User: The target is a glyoxalase/bleomycin resistance protein/dioxygenase superfamily protein from Pseudonocardia oroxyli.

Target sequence: MFREIRQMAYMCTSETFDATLRYWQEAAGAGPFWTIEARPENQIYRGKPTAGAIEAAIGYVGNQQVEIIRPLNDAPSPWTDALQSASDVPPAGLFHHFLLETDDFDRAVADLLAAGARDGLTAEVVGGRRVAYVDAQATFGCWVEVMQWQPFSPVVASLMRDRSRDWDGTNPRRSYLEVIEEAQARTS

Starting minibinder: MLNKKIKKVLDESVKKGSTPEELKEKLIELIEELSDYDKENYSDEELKYNILMTIAMLKEAKKKQ

Expert: All structures and binding effects here are computed estimates that only experiments could confirm.

User: What does S43E do in the binder?

Expert: It ranks worse than the starting design, which stays the reference. This loop change replaces a small hydroxyl side chain with a longer acid. Neither version docks convincingly, so contacts cannot explain the drop.

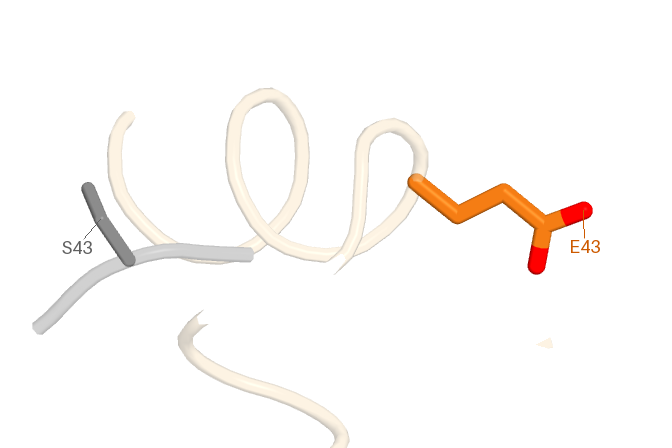
S43E, with the old binder overlaid on the new pose and no target residue near enough to draw; close-ups show old side chains gray, new ones orange and target residues blue. Each close-up shows one of several predicted models, with close polar atoms joined by dashes; the text follows the consensus of the predictions, so the two can differ.

User: And E45M/K59R?

Expert: Predicted affinity is lower. These helix 4 changes make one acidic position hydrophobic and keep another basic, but the binder still lacks a reliable pose.

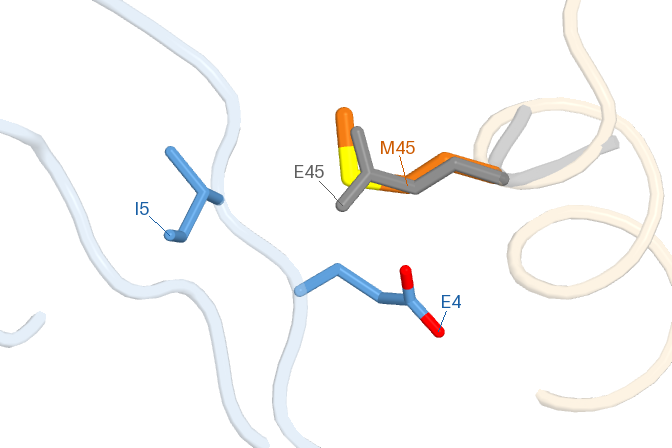
E45M near target E4 and I5, with the old binder overlaid on the new pose.

User: What about V14I/E45Y/L58F?

Expert: It ranks about level with the reference and is not kept. Bulkier side chains in helices 1 and 4 leave the binder's placement uncertain.

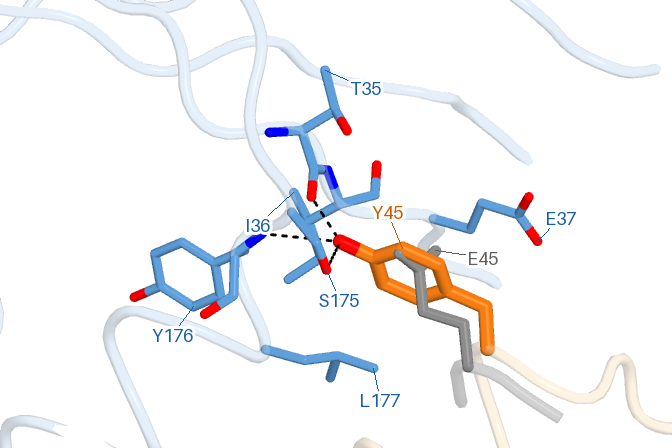
E45Y beside target T35 to E37 and S175 to L177.

User: How does N3V fare?

Expert: It underperforms in silico. Valine removes a hydrogen-bonding amide from helix 1, but without a trustworthy complex the cause is unclear.

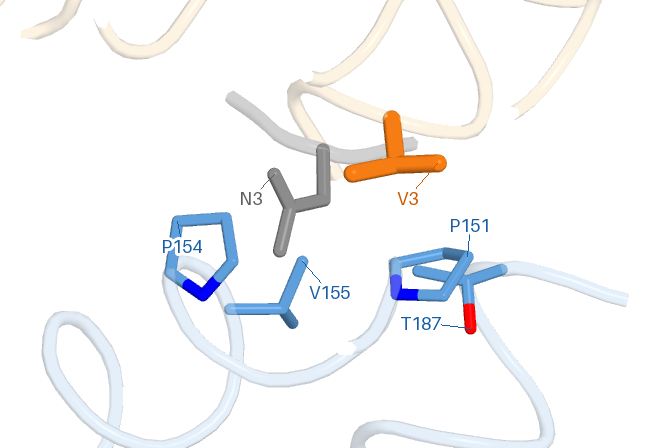
N3V near target P151, P154, V155 and T187, with the old binder overlaid on the new pose.

User: And E40D?

Expert: It is computed to be unfavorable. The helix 3 side chain shortens while keeping its charge, and there is still no dependable interface to interpret.

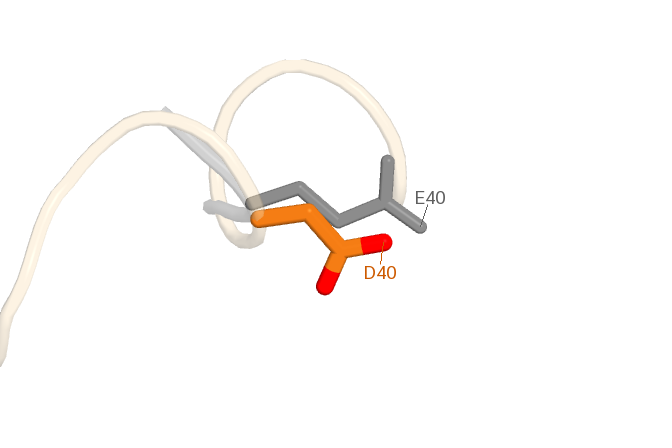
E40D, with no target residue near enough to draw.

User: What happens with E45Y/E46Q/N50D?

Expert: Predicted affinity is far higher, and this becomes the reference. Helix 4 now has a defined position on the target. Binder Y45 hydrogen-bonds to the backbone of target T35 and packs against I36, E37 and L177, a suitable setting for a ring with a polar tip. Binder Q46 grazes target E37 to R39, while binder D50 rests against target V126.

Removing two glutamates near the target's acidic E37 may also ease repulsion. No single change can take the credit, and E45Y brought no gain with its earlier partners.

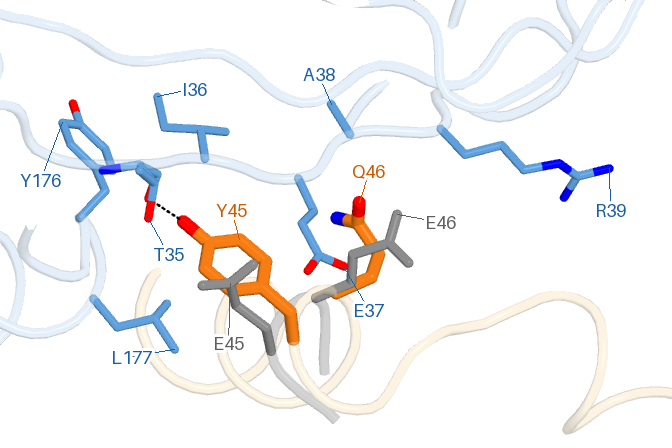
E45Y and E46Q beside target T35 to R39, Y176 and L177.

User: What does L52N do?

Expert: It ranks far worse. Binder L52, in helix 4, packs against L177, I180 and E181 on a target helix, and its backbone hydrogen-bonds to Q184. With asparagine the pose becomes unreliable, probably because a short polar amide cannot cover this largely hydrophobic patch.

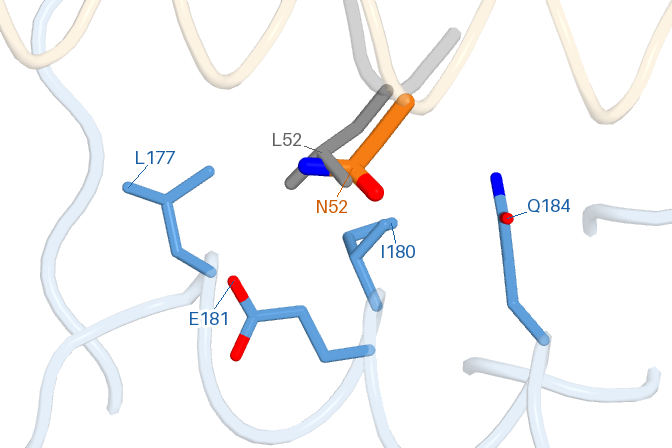
L52N beside target L177, I180, E181 and Q184.

User: What about A56V, one helical turn along?

Expert: It underperforms the reference in silico. Alanine packs on target F152; valine keeps that contact and reaches Q184, while binder Y49 gains contact with target I36. These added contacts do not explain the decline, and the change is not kept.

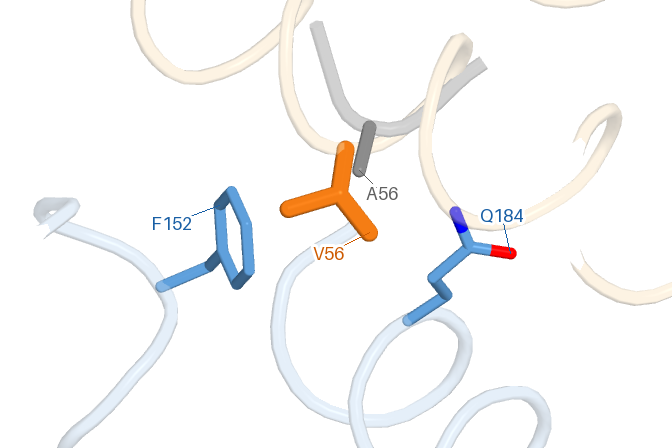
A56V beside target F152 and Q184.

User: And N41S/Y42L/A56Q?

Expert: Predicted affinity is much lower, and the docking becomes uncertain. In the reference, binder N41 brushes target R39, and binder Y42, in the following loop, packs against and hydrogen-bonds to target E41. Leucine lacks tyrosine's hydroxyl, and glutamine puts a long polar group by target F152. Either could contribute, but the three changes are not separated.

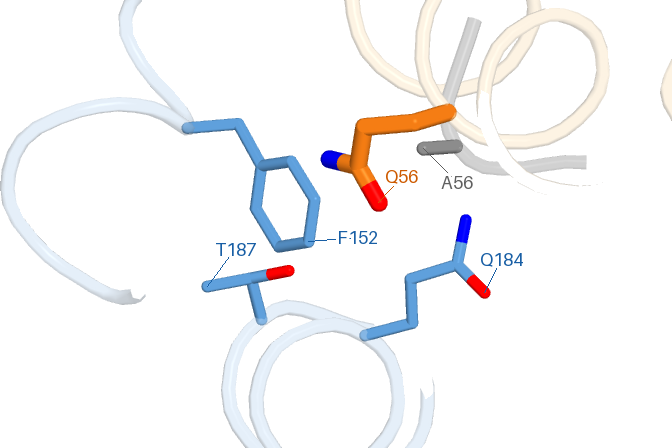
A56Q beside target F152, Q184 and T187.

User: How does N3Q/A56D/M57E do?

Expert: It is computed to be strongly unfavorable, with no settled pose. Binder N3 hydrogen-bonds to target E41 through both backbone and side chain, a geometry that longer glutamine may disturb. The other changes put acids where binder A56 meets target F152 and binder M57 lies across target V126, G127 and R129. Burying those charges could be costly, even with an arginine nearby.

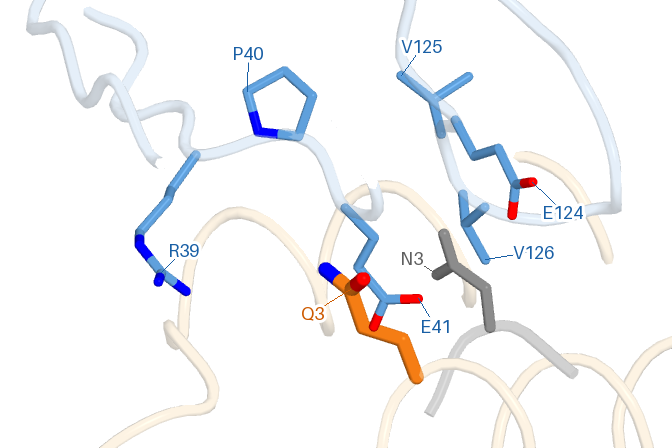
N3Q near target R39 to E41 and E124 to V126, with the mutant overlaid on the reference pose.

User: What about L52I?

Expert: It ranks better and becomes the reference. Isoleucine keeps the packing on target I180 and E181, gives up L177, and packs against Q184 in place of the backbone hydrogen bond. Binder I55 now also touches Q184, and binder K59 hydrogen-bonds to Q184 and the backbone of target T187. The differently branched hydrophobe appears to seat helix 4 better along the target's C-terminal end.

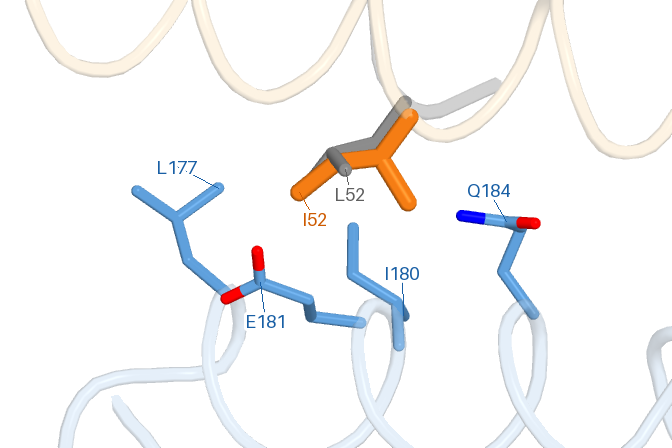
L52I beside target L177, I180, E181 and Q184.

User: And D38V/A56V?

Expert: It underperforms by a wide margin in silico, and the pose is no longer dependable. Binder A56 packs on target F152, whereas binder D38, in helix 3, has no lasting target contact. Losing the aspartate might disturb the binder's own structure, but the contacts do not establish a cause.

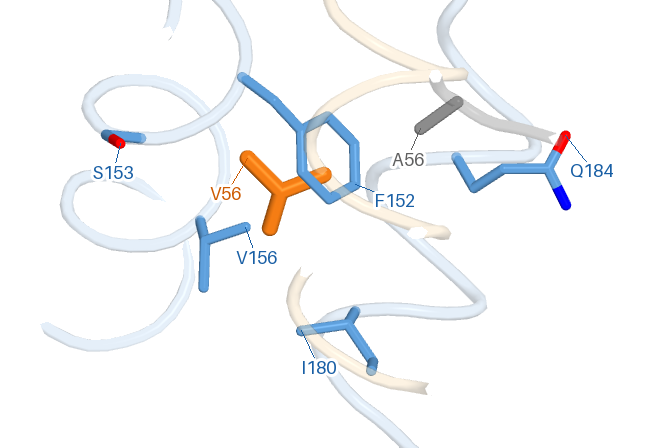
A56V near target F152, S153, V156, I180 and Q184, with the mutant overlaid on the reference pose.

User: What about S18D/A56V?

Expert: Predicted affinity is higher, making this the reference. Binder loop position 18 makes no steady target contact before or after. Binder V56 adds target Q184 to its F152 packing, and binder E60 trades contact with target P151 for a salt bridge to R129.

Valine's effect seems to depend on context: it ranked worse alone in the L52 design, and far worse with D38V. Here it might benefit from neighboring I52, or S18D might help indirectly.

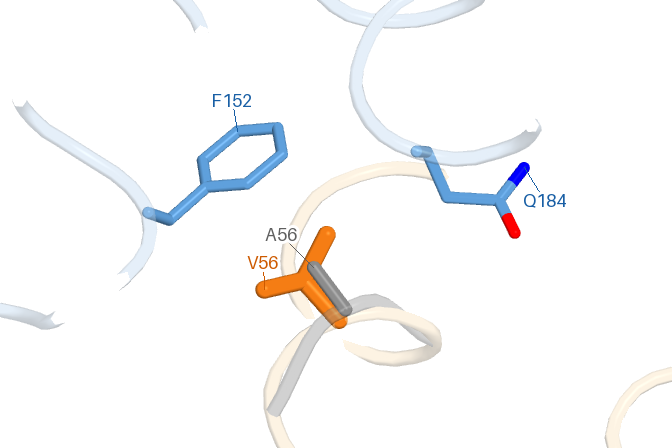
A56V beside target F152 and Q184.

User: How does K7R/T54E fare?

Expert: It ranks much worse and loses its well-defined pose. Binder K7, in helix 1, only skims target G127, as binder T54, in helix 4, does target V126. A bulkier base or a new acid may fit poorly beside these uncharged residues, though such light contacts explain little.

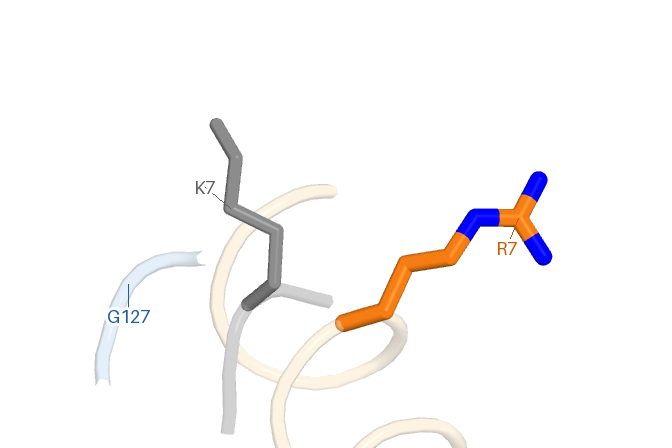
K7R near target G127, with the mutant overlaid on the reference pose.

User: And N41H/Y42F/Q46I?

Expert: It is computed to be highly unfavorable, leaving the placement in doubt. In the reference, binder N41 hydrogen-bonds to target R39, binder Y42 to target E41, and binder Q46 lightly touches target E37 to R39. The mutant replaces both amides and removes tyrosine's hydroxyl, which probably suits this charged patch poorly, though no change is isolated.

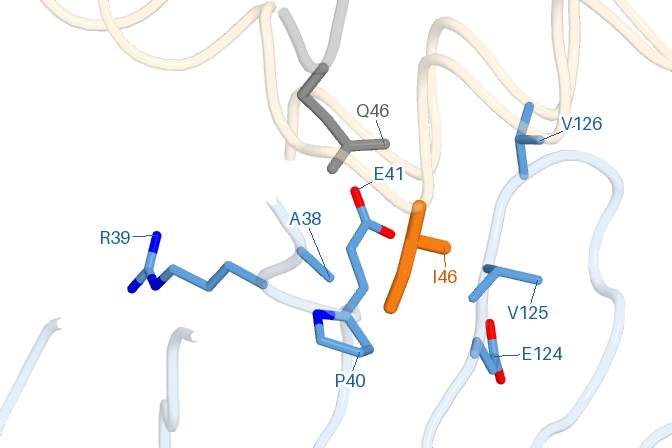
Q46I near target A38 to E41 and E124 to V126, with the mutant overlaid on the reference pose.

User: What does V56P do?

Expert: Predicted affinity is far lower. Proline still packs on target F152 and Q184, but binder I52 shifts from target Q184 to L177, binder M57 loses target R129, and binder K59 loses a hydrogen bond to Q184. Binder Y45 and Q46 gain hydrogen bonds to the backbone of target T35 and R39, respectively, without compensating. Proline lacks a backbone NH and probably distorts helix 4.

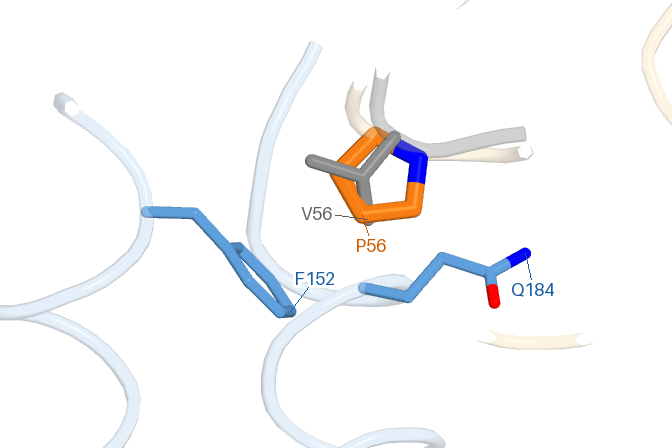
V56P beside target F152 and Q184.

User: Which design ranks best overall?

Expert: The one carrying S18D/E45Y/E46Q/N50D/L52I/A56V, which ranks far better than the start and has a confidently predicted interface.

Final sequence: MLNKKIKKVLDESVKKGDTPEELKEKLIELIEELSDYDKENYSDYQLKYDIIMTIVMLKEAKKKQ

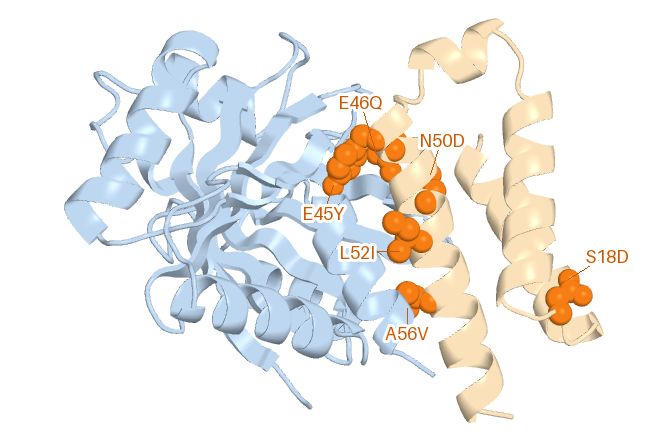
The final complex, with the target pale blue, the binder pale orange and side chains that differ from the start as orange spheres.

User: What does this target want from a binder?

Expert: The predictions favor an unbroken helix 4 with a largely hydrophobic face. Binder Y45 covers target I36, E37 and L177, while Y49 and I52 lie along the target helix bearing L177 and I180. Binder M53, V56 and M57 together cover target F152 and V126. At binder position 52, isoleucine is preferred to leucine; position 56 appears to suit alanine or, in the right context, valine.

Around that face, the predictions favor polar partners: binder N3 and Y42 for target E41, binder N41 for target R39, binder S43 for target E37, binder K59 for target Q184 and T187, and binder E60 for target R129. Support for these comes mostly from modelled contacts and combined changes.

The predictions most clearly disfavor asparagine at binder position 52 and proline at 56. Less certainly, they argue against acids at 54, 56 and 57, and against removing the hydrogen-bonding groups at 41 and 42.